The target was a thioredoxin-like fold domain-containing protein from the Bacteroidota/Chlorobiota group.

Target sequence: MSSARYIDVYTAGCPLCEDAVATVRRLAAPGQTVTVHDLRDAELADRIASLGIRSVPAVAVDGRLAGCCVDRGVDERALRAAGVGA

Starting nanobody, numbered sequentially rather than by an antibody scheme: QVQLVESGGGLVQAGGSLRLSCAASGYTSSIIMIGWFRQAPGKEREGVAAMEWRDETTLYADSVKGRFTISRDKGKNTVYLQMDSLKPEDTATYYCAALADGYNGRSDIHWGQGTQVTVSS

Folding the sequences together gives this model.
Amino acid sequence: MSSARYIDVYTAGCPLCEDAVATVRRLAAPGQTVTVHDLRDAELADRIASLGIRSVPAVAVDGRLAGCCVDRGVDERALRAAGVGA
Amino acid sequence: QVQLVESGGGLVQAGGSLRLSCAASGYTSSIIMIGWFRQAPGKEREGVAAMEWRDETTLYADSVKGRFTISRDKGKNTVYLQMDSLKPEDTATYYCAALADGYNGRSDIHWGQGTQVTVSS
């Protein structure tokens, strides 16, 4: 029954980033906290937390990067497989 | 593509100063933000200073405020980190990194290869 609780979305305001934020917010379950980190505006600490990220948008579920967002847009199947909405 | 090359690292005594350079080349008009990170042996990489590319607004880690200054030479696409009042705990490999727009609606983070700074007591 216990599932993912924290979903972090890393963005720079790009078009695909906007899609990722919207998709994650739509899919997230009521018990899941979605935090959006805009690297253009974020505190330096949040930018450090993104060190393992090679590009944005990126989504992490309980600290692990989901494979949602690598090529041709936001992959809802990958987000669900990572625990978004469960 | 954006390429970043750091230089200016070295050995310096505590209380001394160094100036690091980061030469950006390639598709530099795509850069949104550029900054400096550092990593000491056995520690996680941490942010030091950052600058927005277009308006040059700066951000600093608390540990370096008042001692380090990030600046930019607009004519050469070169970013500097002036490091004053250096302490042994500033010893690290320093990396330049840039957040840049990509072609596919994504943004990418580009890293240099790093330059070593060693501060002896």

All structures and binding effects described here, however believable, were computed and not measured.

## Mutant 1: position 59

The first replacement was leucine 59 to methionine, in the binder's CDR2, where the leucine grazed the target's Ala42 and Arg47. The mutant was a poorer predicted binder than the starting design, which remained the incumbent. No reliable pose emerged, a result that such marginal contacts did not explain.

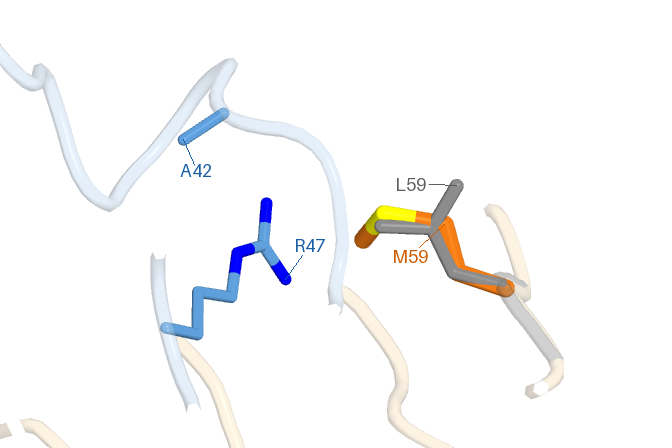
Leucine 59 to methionine, overlaid on the earlier pose, with the old side chain gray, the new one orange and target Ala42 and Arg47 blue. Throughout, dashed lines are the polar contacts of just the one model drawn; the discussion ignores those that don't recur across predictions.

## Mutant 2: position 104

Changing asparagine 104 to leucine altered a CDR3 residue that brushed the target's Leu16 and Asp71. The modelled interaction was essentially unchanged, and the incumbent stayed. Leucine made the same faint contacts. Elsewhere, the binder's framework gained contacts with target Ala45 and Asp46 while its Arg106 stopped packing against target Pro57, shifts that may have offset each other.

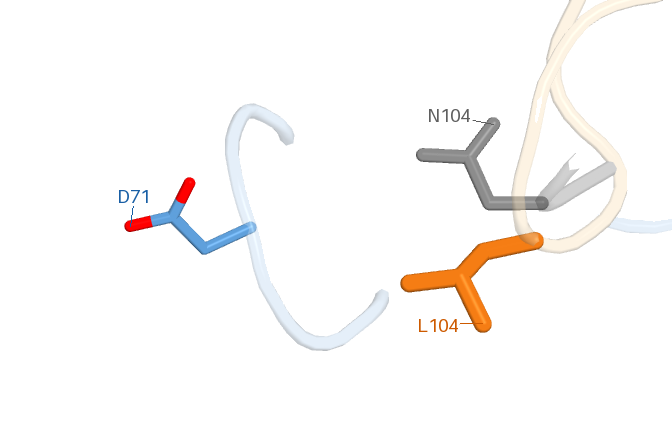
Asparagine 104 to leucine, beside target Asp71.

## Mutant 3: position 32

Isoleucine 32 to valine shortened a CDR1 side chain that rested against the target's Arg40. The predicted effect was negative. The complex could not be modelled with confidence; the missing carbon may have been needed to reach the arginine.

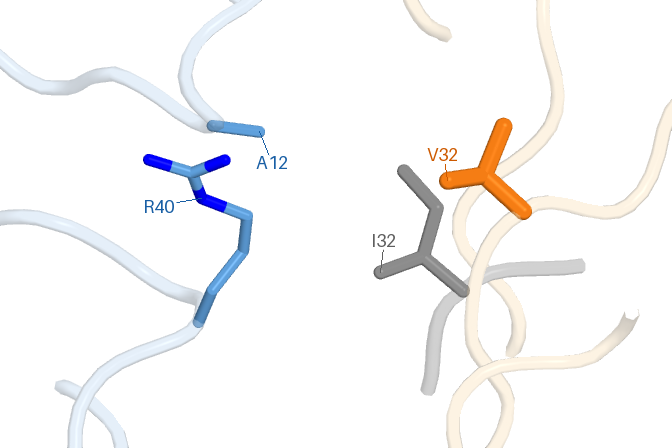
Isoleucine 32 to valine, near target Ala12 and Arg40.

## Mutant 4: position 106

Next came arginine 106 to lysine, in CDR3. The arginine lay against the target's Leu16, Val56, Pro57 and Val70, and hydrogen-bonded to Ser55 and the backbone of Pro57 and Cys69. A predicted loss followed, with no dependable pose. Lysine kept the charge, but its amine probably could not bridge the partners reached by arginine's broad, flat guanidinium group.

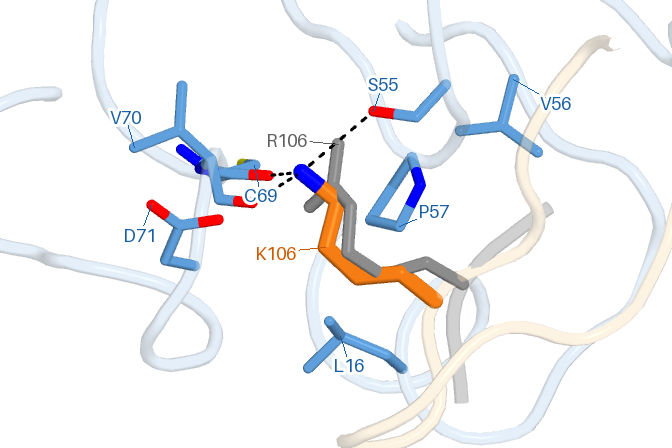
Arginine 106 to lysine, among target Leu16, Ser55, Val56, Pro57, Cys69 and Val70.

## Mutant 5: position 105

Glycine 105 to valine added a side chain where CDR3 formed a backbone hydrogen bond with the target's Leu16. The modelled interaction got weaker, and the binder's placement became uncertain. This close approach may have needed glycine's small size or its backbone freedom.

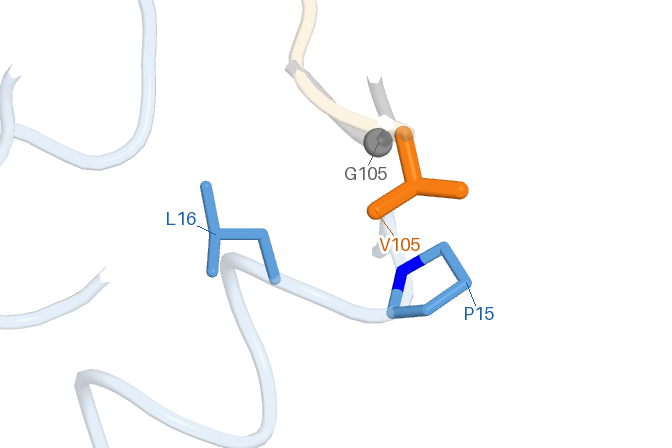
Glycine 105 to valine, beside target Pro15 and Leu16.

## Mutant 6: position 107

Serine 107 to tyrosine enlarged a CDR3 residue whose backbone was hydrogen-bonded to that of the target's Val56. This was a better predicted binder and became the incumbent. Tyrosine kept the bond and added packing against target Ala12 and Cys14, plausibly covering nonpolar surface that serine had left open. The gain came even though the binder's Glu44 now lay against the like-charged target Asp46.

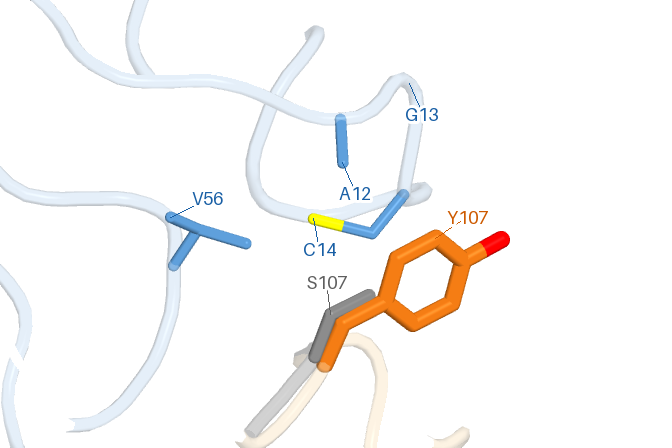
Serine 107 to tyrosine, with target Ala12, Gly13, Cys14 and Val56.

## Mutant 7: position 107

Tyrosine 107 to proline replaced the binder residue that touched target Ala12 and Cys14 and bonded to Val56. The predicted loss was large, and no credible pose was found. Proline lacks an amide hydrogen and restricts the backbone, either of which could have disrupted the pairing with Val56.

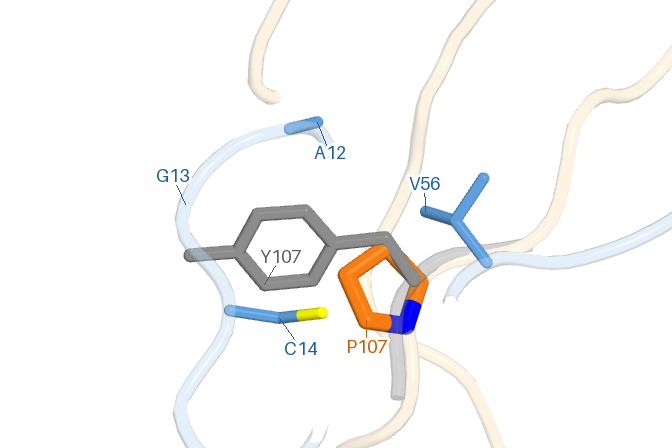
Tyrosine 107 to proline, overlaid on the earlier pose near target Ala12, Cys14 and Val56.

## Mutant 8: position 109

In the incumbent's CDR3, Ile109 packed against the target's Ile53 and Arg54 and shared a backbone hydrogen bond with Arg54. Changing isoleucine 109 to asparagine gave a much poorer predicted binder, without a trustworthy pose. A polar amide was probably ill suited to the hydrocarbon surface there.

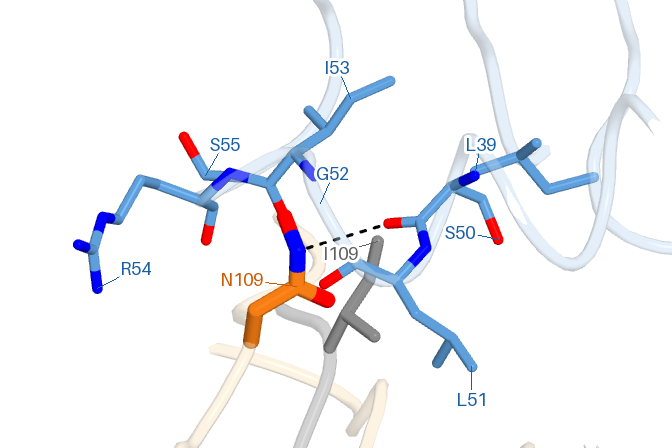
Isoleucine 109 to asparagine, near target Leu39, Ile53 and Arg54.

## Mutant 9: position 105

Glycine 105 to tryptophan put the largest side chain at the binder's backbone contact with target Leu16. The predicted effect was strongly negative. The hydrogen bond survived and tryptophan packed against target Pro15, but the binder's Arg106 lost both its packing and its hydrogen bond with target Pro57. Accommodating the ring may have shifted the loop, at a cost that new contacts from binder Asn104 and Tyr107 did not repay.

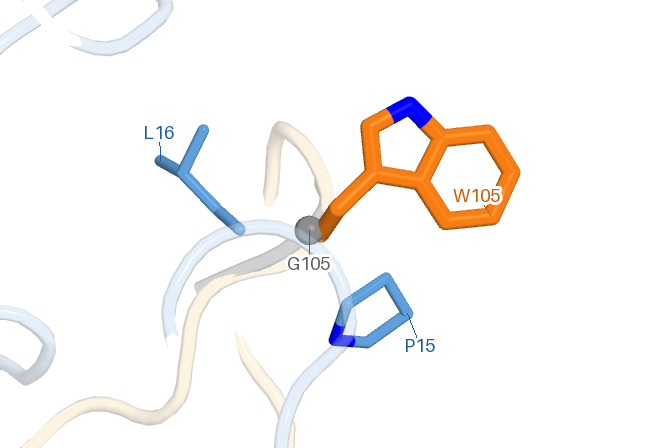
Glycine 105 to tryptophan, beside target Pro15 and Leu16.

## Mutant 10: position 109

Isoleucine 109 to arginine altered the binder's contact with target Ile53 and Arg54. The modelled interaction became far weaker, and no pose was convincing. As with asparagine, a polar group probably fitted this site badly, and the positive charge may also have been repelled by Arg54.

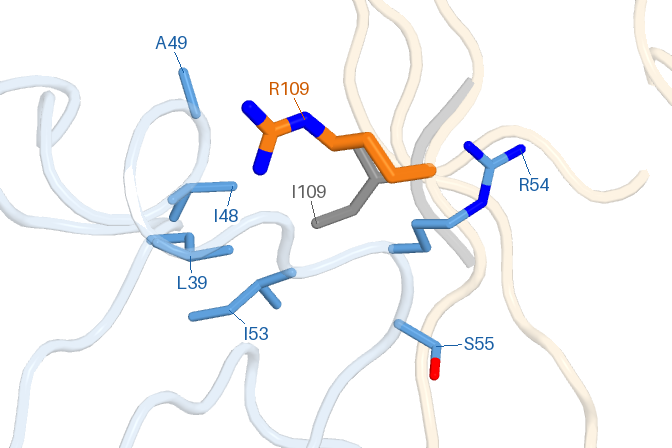
Isoleucine 109 to arginine, overlaid on the earlier pose near target Ile48, Ile53 and Arg54.

## Mutant 11: position 105

Glycine 105 to valine was tried again, now with Tyr107 in the binder and the glycine still bonded to target Leu16. It brought a large predicted loss against this incumbent. The pose was again unreliable, suggesting that tyrosine had not made the loop tolerant of a branched residue here.

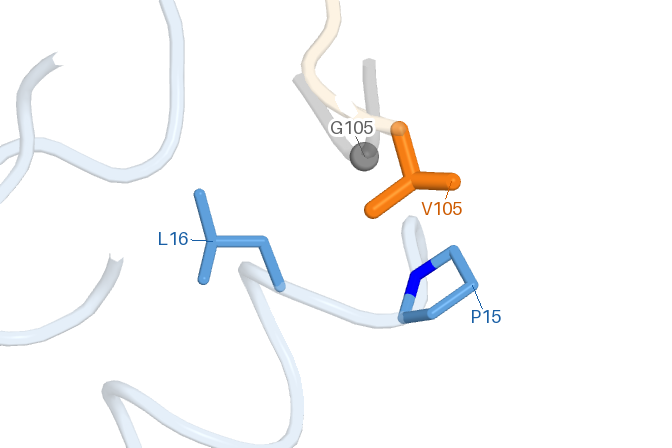
Glycine 105 to valine, near target Pro15 and Leu16.

## Mutant 12: position 107

Tyrosine 107 to asparagine exchanged the binder's ring, which lay on target Ala12 and Cys14 beside the backbone bond to Val56, for a small amide. The mutant was a far poorer predicted binder and had no well-defined pose. Asparagine could in principle keep the backbone bond, so lost nonpolar packing was a likely cause.

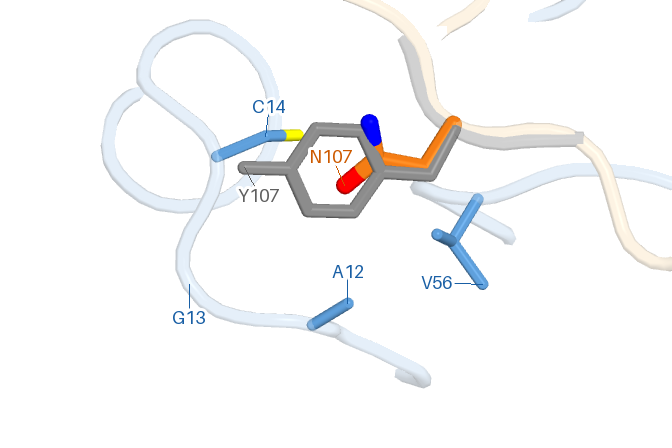
Tyrosine 107 to asparagine, with target Ala12, Cys14 and Val56.

## Mutant 13: position 109

Isoleucine 109 to valine trimmed the binder side chain lying against target Ile53 and Arg54. The predicted effect was neutral, so the incumbent was kept. Valine lost the Ile53 contact but retained both the packing and the backbone bond with Arg54, and binder Glu44 no longer packed against target Asp46. Branched, nonpolar character apparently mattered more than exact length.

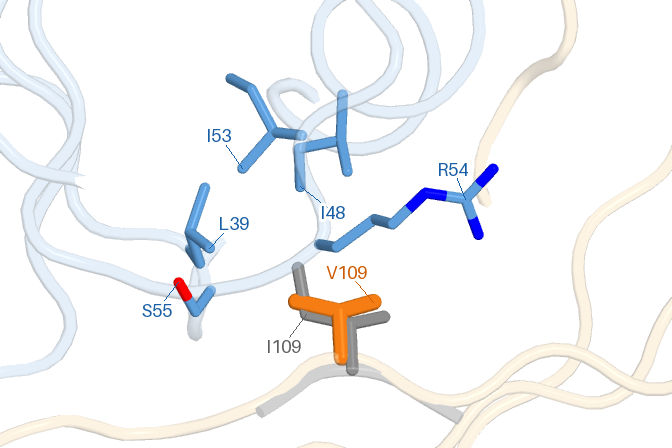
Isoleucine 109 to valine, near target Leu39, Ile48, Ile53 and Arg54.

## Mutant 14: position 105

Glycine 105 to alanine added just a methyl group at the binder's backbone bond to target Leu16. The modelled interaction weakened. Yet the bond persisted, alanine touched target Pro15, and binder Tyr107 gained packing on target Val56. These contacts did not account for the loss; the loop may have preferred a conformation most accessible to glycine.

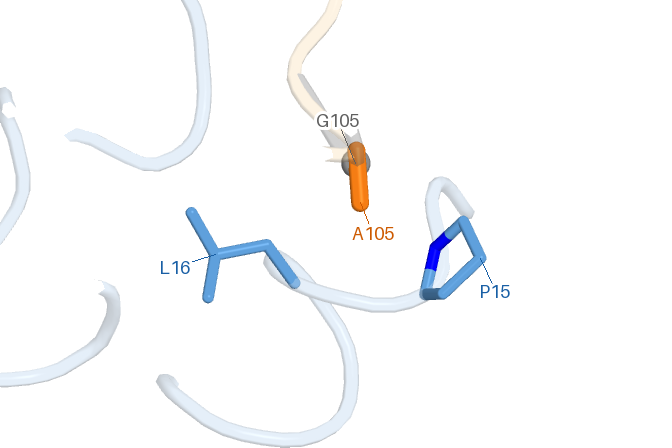
Glycine 105 to alanine, beside target Pro15 and Leu16.

## Mutant 15: position 108

Aspartate 108 to tyrosine changed a CDR3 residue that only skimmed the target's Arg54 and Ser55. A predicted gain made this mutant the incumbent. Tyrosine packed against Ser55, and its broad ring probably offered more than the aspartate, which had formed no salt bridge despite lying near Arg54.

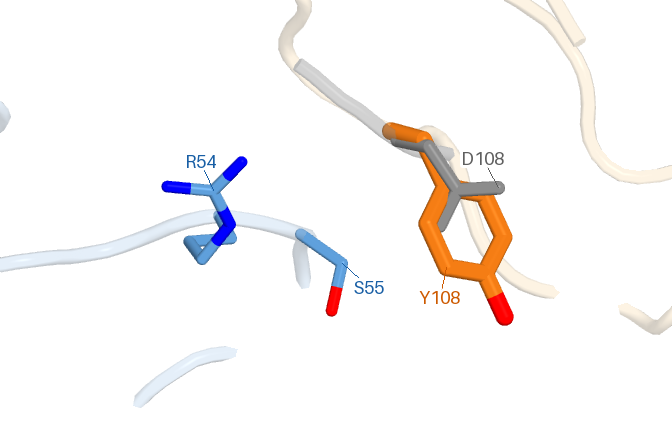
Aspartate 108 to tyrosine, with target Arg54 and Ser55.

## Mutant 16: position 99

Leucine 99 to aspartate placed a charge where CDR3 rested on the target's Ala12. The predicted effect was sharply negative, and the complex could not be reliably placed. Stripping water from a carboxylate at a nonpolar contact was probably costly, even with target Arg40 nearby.

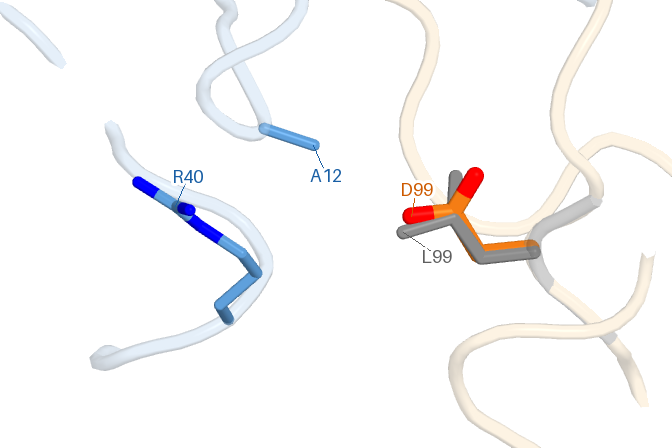
Leucine 99 to aspartate, overlaid on the earlier pose near target Ala12 and Arg40.

## Mutant 17: position 105

Glycine 105 to proline constrained the binder's backbone where it bonded to target Leu16. This was a much poorer predicted binder. Proline packed against target Pro15 and Leu16, and binder Tyr107 touched target Val56, but the hydrogen bond to Leu16 vanished. The ring presumably removed both the bond's donor and glycine's flexibility.

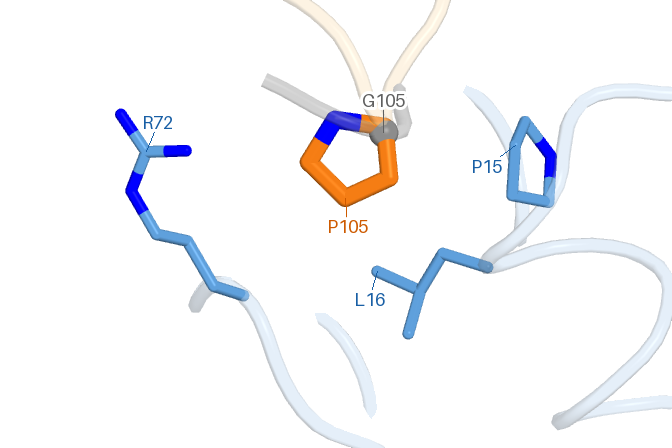
Glycine 105 to proline, with target Pro15, Leu16 and Arg72.

## Mutant 18: position 107

Tyrosine 107 to valine shrank the binder residue that packed on target Ala12 and Cys14 and bonded to Val56. The modelled interaction grew stronger, and the mutant took over as incumbent. Valine preserved those contacts and added packing against Val56, while binder Leu99 moved from target Ala12 to Leu39 and Arg40. A compact hydrophobe seemed to fit more snugly than the ring, and valine's preference for an extended backbone may have helped.

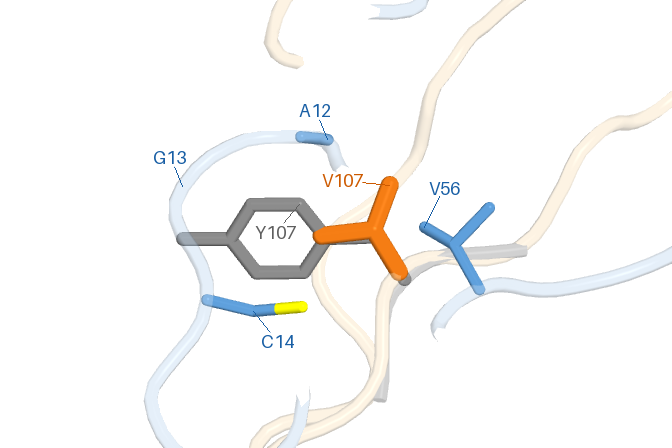
Tyrosine 107 to valine, with target Ala12, Gly13, Cys14 and Val56.

## Mutant 19: position 104

Asparagine 104 to isoleucine changed a binder residue that now brushed only the target's Leu16. The result was a large predicted loss. Isoleucine merely grazed target Leu16 and Arg72, which explained little. Since leucine had been tolerated, albeit in the starting design, branching next to the backbone may have strained the loop.

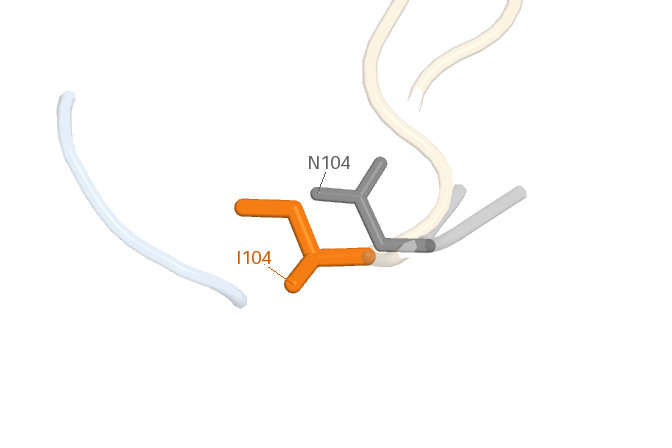
Asparagine 104 to isoleucine, with no target residue close enough to be drawn.

## What the target favored

The best design was mutant 18, which differed from the start by serine 107 to valine and aspartate 108 to tyrosine. It was a far better predicted binder than the starting nanobody, with a confidently modelled interface.

Final sequence: QVQLVESGGGLVQAGGSLRLSCAASGYTSSIIMIGWFRQAPGKEREGVAAMEWRDETTLYADSVKGRFTISRDKGKNTVYLQMDSLKPEDTATYYCAALADGYNGRVYIHWGQGTQVTVSS

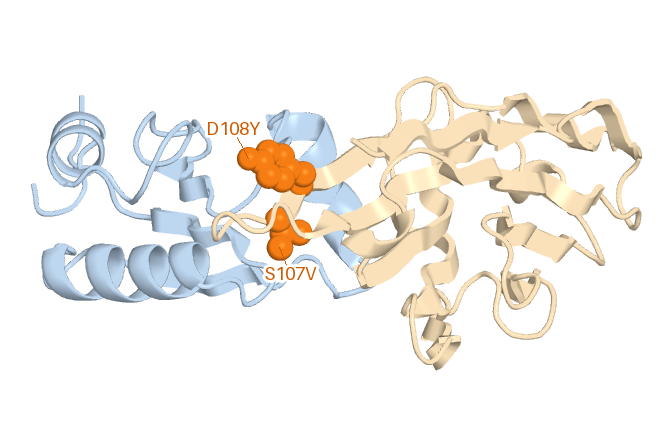
The final complex, with the target pale blue, the binder pale orange and side chains that differ from the start as orange spheres.

The predictions favored an interface carried by CDR3, with backbone hydrogen bonds from binder positions 105, 107 and 109 to target Leu16, Val56 and Arg54. They favored glycine at 105 and, at 106, an arginine that reached target Ser55, Pro57 and Cys69. Position 107 did best with a compact hydrophobe against target Ala12, Cys14 and Val56, and 108 with tyrosine against Ser55. Isoleucine or valine suited 109, and leucine suited 99, beside target Leu39 and Arg40. Outside CDR3, binder Met33 touched target Arg40, and framework Phe37 and Arg45 met the target helix bearing Ala45, Asp46 and Ala49.

The predictions argued against every side chain tried at binder position 105, lysine at 106, proline or asparagine at 107, and polar or charged residues at 99 and 109. They also favored leaving binder Ile32 and Leu59 alone and avoiding isoleucine at 104. Added packing was predicted to help where the existing hydrogen bonds survived and the loop kept its glycine.